Engineer: The target is the outer membrane lipoprotein Blc from Vibrio cholerae serotype O1: CLGMPESVKPVSDFELNNYLGKWYEVARLDHSFERGLSQVTAEYRVRNDGGISVLNRGYSEEKGEWKEAEGKAYFVNGSTDGYLKVSFFGPFYGSYVVFELDRENYSYAFVSGPNTEYLWLLSRTPTVERGILDKFIEMSKERGFDTNRLIYVQQQ

The starting design is a 70-residue minibinder: SLAREAFYRTARLMMEILKELGLDDEAEELREEAEEVMEEYGGDDEDGFESKMELMVEQFGIFMEEYLEQ

Predicted structure:
């Protein structure tokens, strides 16, 4: 099912070509599909069908091994609206809403899922400057996310 | 293999659930995805089927949780 928190609004003028490539997950609200994972990354590439290939990787400290999940994403309202849907298996799509973005360099992105339980800080680098982290926390609080539950992902 | 059979049976159950909910397009897409998995791993890749099963169950669970919250 698709949707987003009431106060979350996708960025406009989204440029997919600038968003492609590798992103580090700097912070998250935790869910079973990435619980216990460190060094989490997502990589986005264009598919032949016009959609987006998603490759998520993370290191499982418990199992001592890397985990991968391969998925696909499509724009919900057109390619310049930062509102996508992502599936890692068959018809089971969830929302991927970019609600804040470094417009100049595409160096960081704040991403919401379908409700306030789903939140990510993505960056081109494994760490972000404190100012960006503070902005992420403030904007997320304003939108109803419980930032006290954020996990700051170990990237080294 | 046992993992292959478990995967297939689980997918079939999910298809029936989706159909009962009136989500026929989703059930058909799940059928197609399951067939691709069955072709990709053949009969002997137990770890492959176990990995796909875990992913399918997790994604189905998230989907259903959001569906029922509407």
């Amino acid at each position: 099912c698709l949707g987003m928190p009431e106060s979350v609004k996708p960025v406009s003028d989204f440029e997919l070509n600038n968003y492609l490539g590798k992103w580090y997950e700097v912070a998250r609200l935790d869910h079973s599909f990435e619980r216990g994972l460190s060094q989490v990354t997502a990589e986005y590439r264009v598919r032949n069908d016009g959609g987006i290939s998603v490759l998520n990787r993370g290191y499982s400290e418990e199992k001592g091994e890397w985990k991968e999940a391969e998925g696909k994403a499509y724009f919900v309202n057109g390619s310049t609206d930062g509102y996508l849907k992502v599936s890692f298996f068959g018809p089971f799509y969830g929302s991927y809403v970019v609600f804040e973005l470094d417009r100049e360099n595409y160096s960081y992105a704040f991403v919401s899922g379908p409700n306030t339980e789903y939140l990510w800080l993505l960056s081109r680098t494994p760490t972000v400057e404190r100012g960006i982290l503070d902005k992420f926390i403030e904007m997320s609080k304003e939108r109803g996310f419980d930032t006290n539950r954020l996990i700051y992902v170990q990237q080294q | 293999s046992l993992a292959r059979e478990a995967f297939y049976r689980t997918a079939r159950l999910m298809m029936e659930i989706l159909k009962e909910l009136g989500l026929d397009d989703e059930a058909e897409e799940l059928r197609e995805e399951a067939e691709e998995v069955m072709e990709e791993y053949g009969g002997d890749d137990e770890d492959g089927f176990e990995s796909k099963m875990e992913l399918m169950v997790e994604q189905f669970g998230i989907f259903m949780e959001e569906y029922l919250e509407q």

Where do they meet?

Analyst: Every structure and binding effect here is a computational prediction, not a measurement. The binder's three helices gather around a largely nonpolar target loop, F88 to F92. Helix 3 also reaches target S32, F33, C1 and P114, while binder E29 forms a salt bridge with target K72.

Engineer: What happens with E33Y in helix 2 and M56W in helix 3?

Analyst: The pair is predicted to destabilize the complex greatly. Originally both binder residues lie against target F89, and E33 also meets target G90. Afterward, the model cannot place the binder reliably. Two bulky rings may crowd the loop, but neither can be blamed individually.

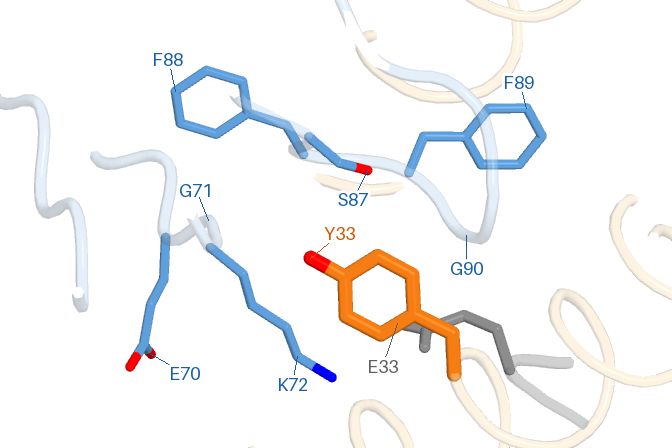
E33Y near target F89 and G90, with the old side chain gray, the new one orange and target residues blue. Each close-up shows one of several predicted models, with close polar atoms joined by dashes; the description keeps to bonds found in a majority of the models.

Engineer: And E66D, in helix 3?

Analyst: It scores below the starting design. The shorter acid trades contacts with target C1 and P114 for packing and a hydrogen bond with target Y118. Elsewhere, binder L18 leaves target F92, and binder L30 and V37 leave target F89. Those nonpolar losses may outweigh the new bond.

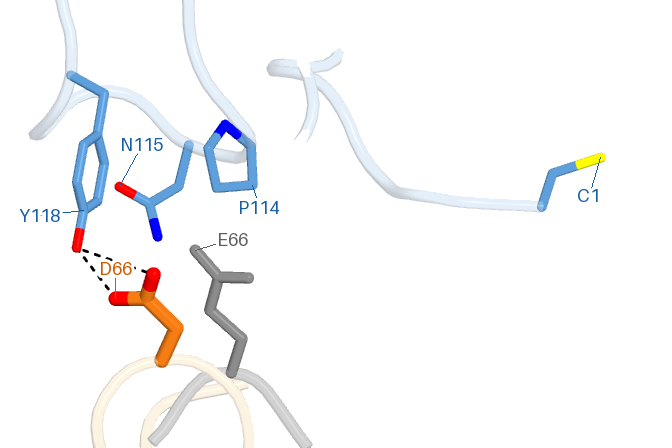
E66D with target C1, P114 and Y118.

Engineer: What about E33Q?

Analyst: The modelled interface is about as good as before, so the starting design remains the current lead. Glutamine keeps the contacts with target F89 and G90, and its amide donates a hydrogen bond to the G90 backbone. Salt bridges to target K63 appear while binder L30 loses target P91, with no evident net benefit.

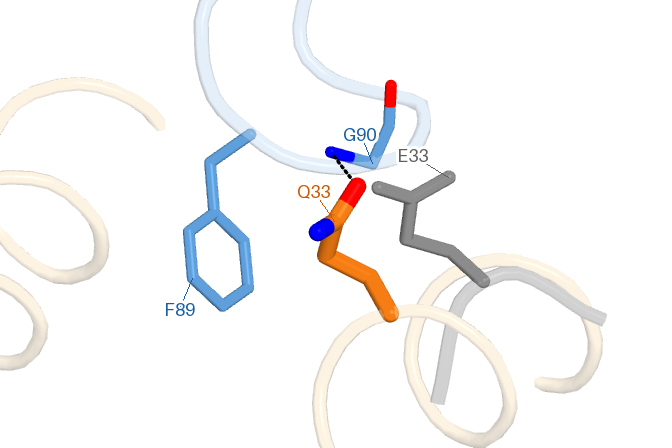
E33Q beside target F89 and G90.

Engineer: How does Q59M fare, in the middle of helix 3?

Analyst: It is predicted to stabilize the complex greatly, and becomes the current lead. Glutamine sits among target F88, F89 and F92; methionine contacts target F88, F92 and Y93. Binder K52 also gains target F89, and binder L55 gains target A69. A flexible nonpolar chain probably suits these aromatic surroundings better than an amide, which is costly to bury without hydrogen-bond partners.

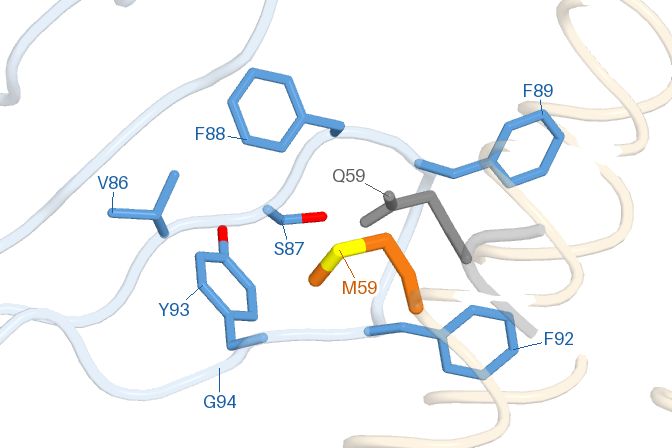
Q59M among target F88, F89, F92 and Y93.

Engineer: With M59 in place, what does S51D do?

Analyst: By the model, this candidate is about as likely to bind as the current lead, and it is not kept. Serine, early in helix 3, has no consistent partner, whereas aspartate forms a salt bridge with target K67. However, binder L55 loses target A69 and binder M59 loses target F88, possibly cancelling the gain.

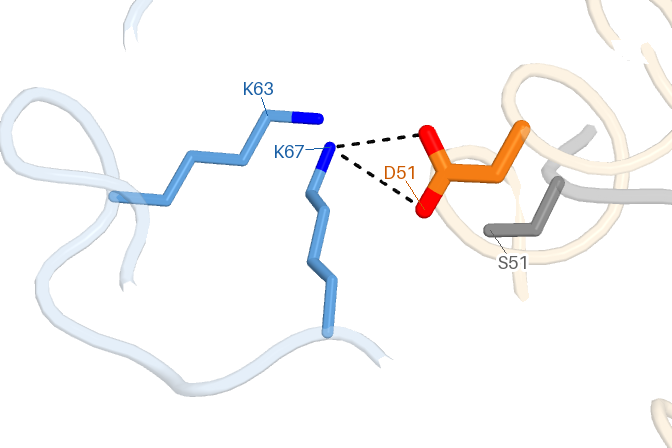
S51D with target K63 and K67.

Engineer: Suppose F7I, in helix 1, comes together with M59L?

Analyst: The modelled interface deteriorates sharply. Binder F7 rests on target F89, but isoleucine finds no lasting contact. Of methionine's three aromatic partners, leucine retains only target F92. The binder shifts, and its E29 loses the salt bridge to target K72. Both replacements are nonpolar, suggesting that reach and shape matter, though their effects cannot be separated.

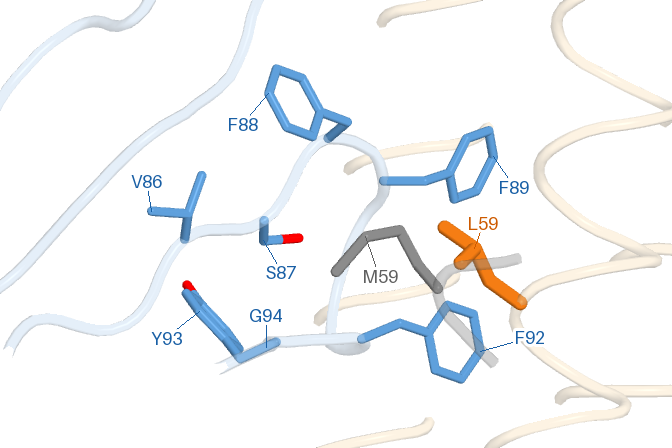
M59L among target F88, F92 and Y93.

Engineer: What follows from L55K, in helix 3?

Analyst: The candidate is less likely to bind, by the model. Leucine touches target A69 and F88, while lysine keeps only F88. Placing a charge beside this nonpolar patch is plausibly costly, despite some added packing by binder M14 and M59.

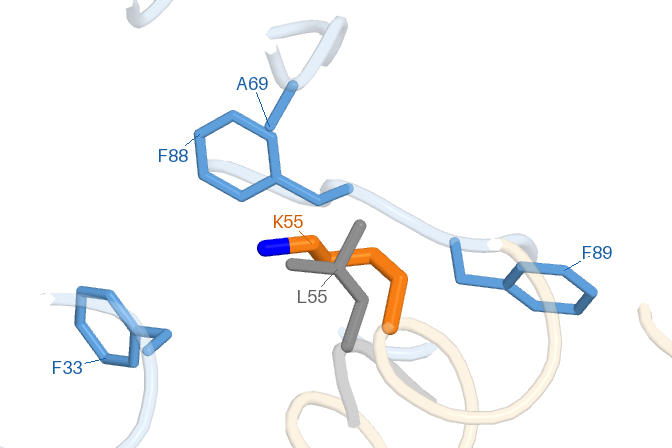
L55K near target A69 and F88.

Engineer: And F60V, further along that helix?

Analyst: It scores below the current lead. Valine still contacts target F92, as phenylalanine does, but binder L18, E26 and E29 lose their respective links to target F92, P91 and K72. The larger ring may help hold the other helices against the target.

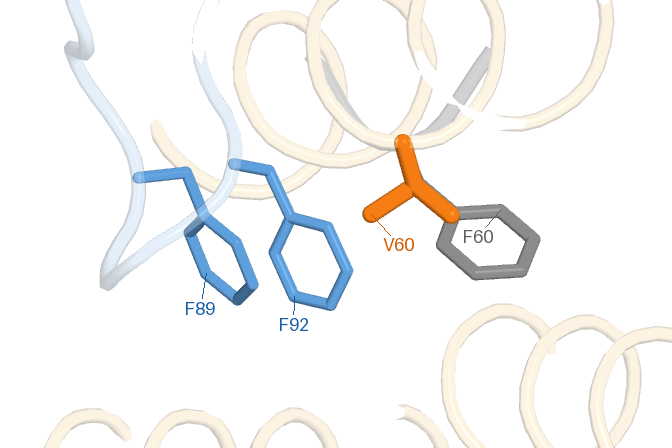
F60V beside target F89 and F92.

Engineer: How about L55M with F63I?

Analyst: Together they are predicted to destabilize the complex severely. Methionine keeps target F88 but gives up A69. Isoleucine preserves position 63's contact with target F92 and adds target C1, while binder M59 loses target F88. Helix 3 may fit the aromatic loop less closely, but either substitution could be responsible.

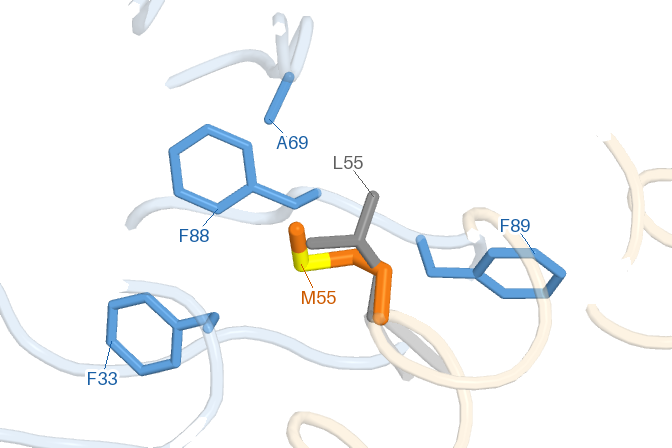
L55M near target F33, A69 and F88.

Engineer: What do E26N, in helix 2, and E66H do together?

Analyst: The modelled interface deteriorates. In the current lead, binder E26 lies against target P91 and binder E66 against target L2; their replacements only graze those partners. Binder E29 also loses its salt bridge to target K72, and binder E29 and E33 both leave target G90. Looser packing along the rim could explain this, without singling out either substitution.

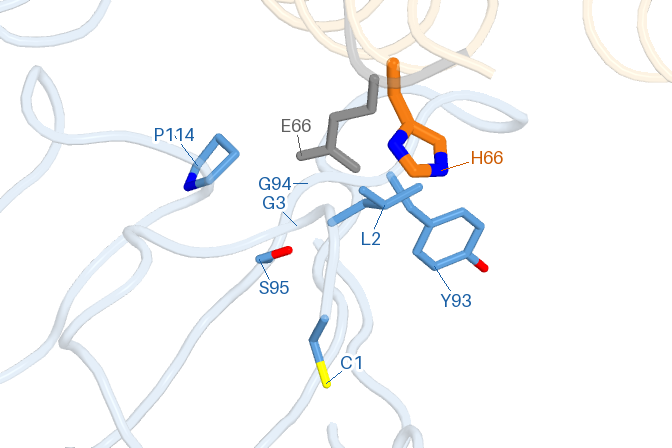
E66H with target C1, L2 and P114.

Engineer: What if S51D is paired with F49Y?

Analyst: That candidate scores slightly above the current lead and replaces it, carrying both substitutions forward. Unlike serine, D51 again packs and forms a salt bridge with target K67, this time with no accompanying losses elsewhere. Binder position 49 has no persistent target contact with either ring. Since S51D alone makes little difference, tyrosine may help indirectly, but the contacts do not show how.

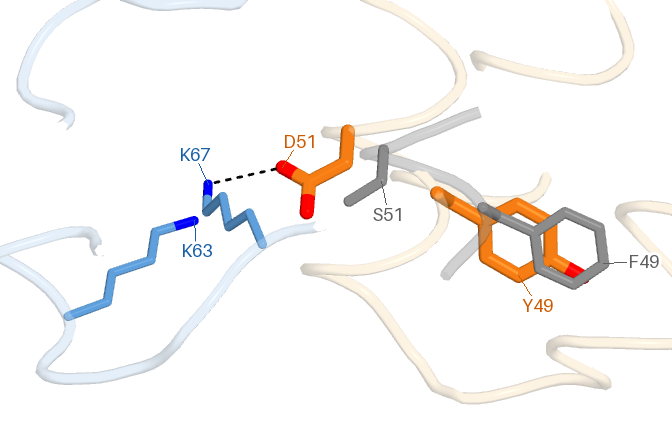
S51D and F49Y with target K63 and K67.

Engineer: From there, what about E33T with E50D?

Analyst: Binding becomes less likely, by the model. Threonine keeps target F89 and swaps packing against target G90 for a hydrogen bond to its backbone. Binder E50 only brushes target K63, and aspartate has no regular partner. The salt bridge from binder D47 to target K63 disappears, as does packing by binder D51 and K52. These losses may matter, though neither substitution is isolated.

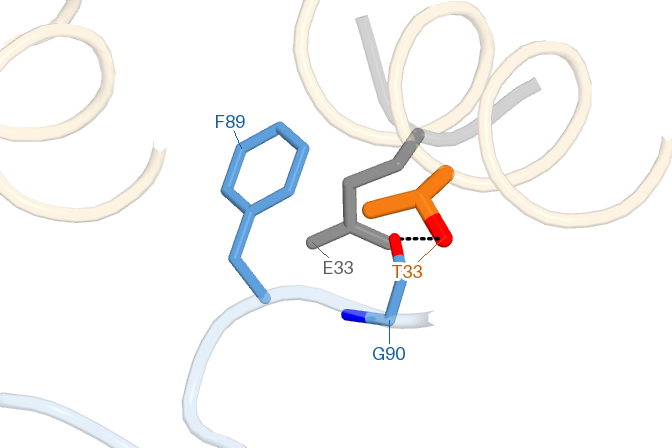
E33T beside target F89 and G90.

Engineer: How does M59F compare?

Analyst: It scores level with the current lead, so methionine stays. In this background methionine contacts target F92 and Y93, while phenylalanine meets target S87, F88 and F92. Binder E58 exchanges a hydrogen bond to target S32 for one to target H31. The site seems to accept either large nonpolar side chain.

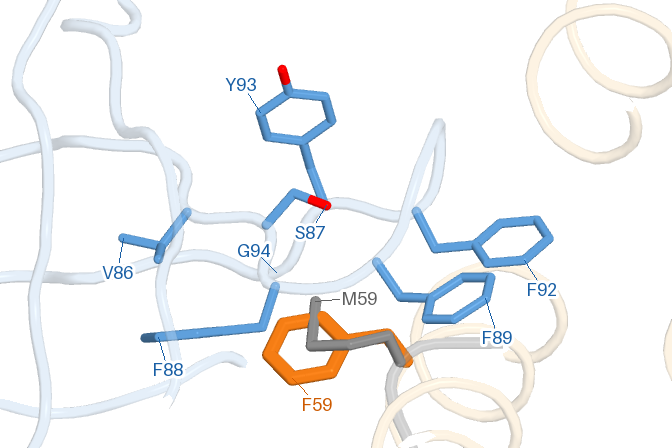
M59F among target S87, F88, F92 and Y93.

Engineer: And E54T, in helix 3?

Analyst: The modelled interface improves slightly, and the substitution is kept. Glutamate hardly engages target S32 and F33, whereas threonine settles against both. A compact, uncharged side chain with a methyl group probably sits more comfortably beside that ring.

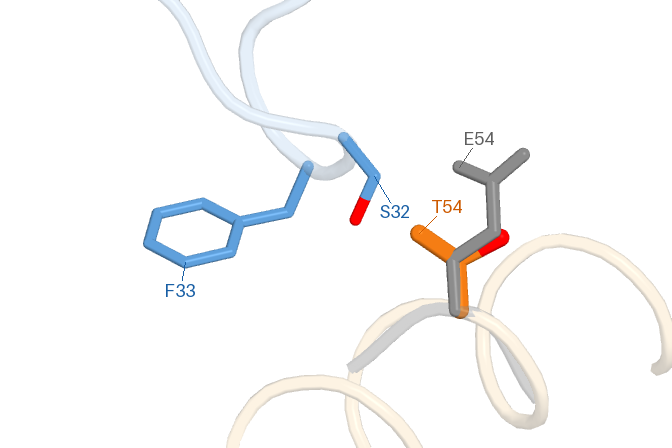
E54T beside target S32 and F33.

Engineer: Which design is best overall?

Analyst: The one carrying F49Y, S51D, E54T and Q59M, which scores far above the start and has a confidently predicted interface: SLAREAFYRTARLMMEILKELGLDDEAEELREEAEEVMEEYGGDDEDGYEDKMTLMVEMFGIFMEEYLEQ

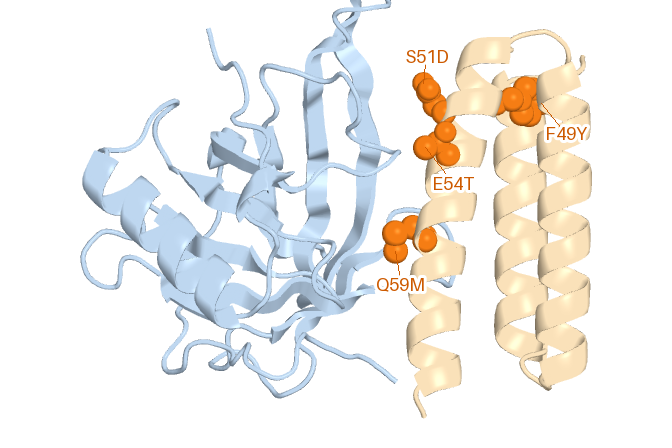
The final complex, with the target pale blue, the binder pale orange and side chains that differ from the start as orange spheres.

Engineer: So what does this target want from a binder?

Analyst: The predictions favor a nonpolar cradle for the target loop. Binder F7, L30, V37 and M56 cover target F89, while binder L18, L30, M59, F60 and F63 surround target F92. Position 59 gives the clearest gain, with methionine or phenylalanine. At the edge, the predictions modestly favor threonine at binder 54, and aspartate at 51 facing target K67 when tyrosine occupies 49.

They also favor keeping binder L55, F60 and E66 over lysine, valine and aspartate, respectively. Paired substitutions argue, less specifically, against bulky rings at 33 and 56, shorter side chains at 7 and 59, and reshaping 55 and 63. An added hydrogen bond or salt bridge brings no predicted advantage in the candidates that also lose packing around the aromatic loop.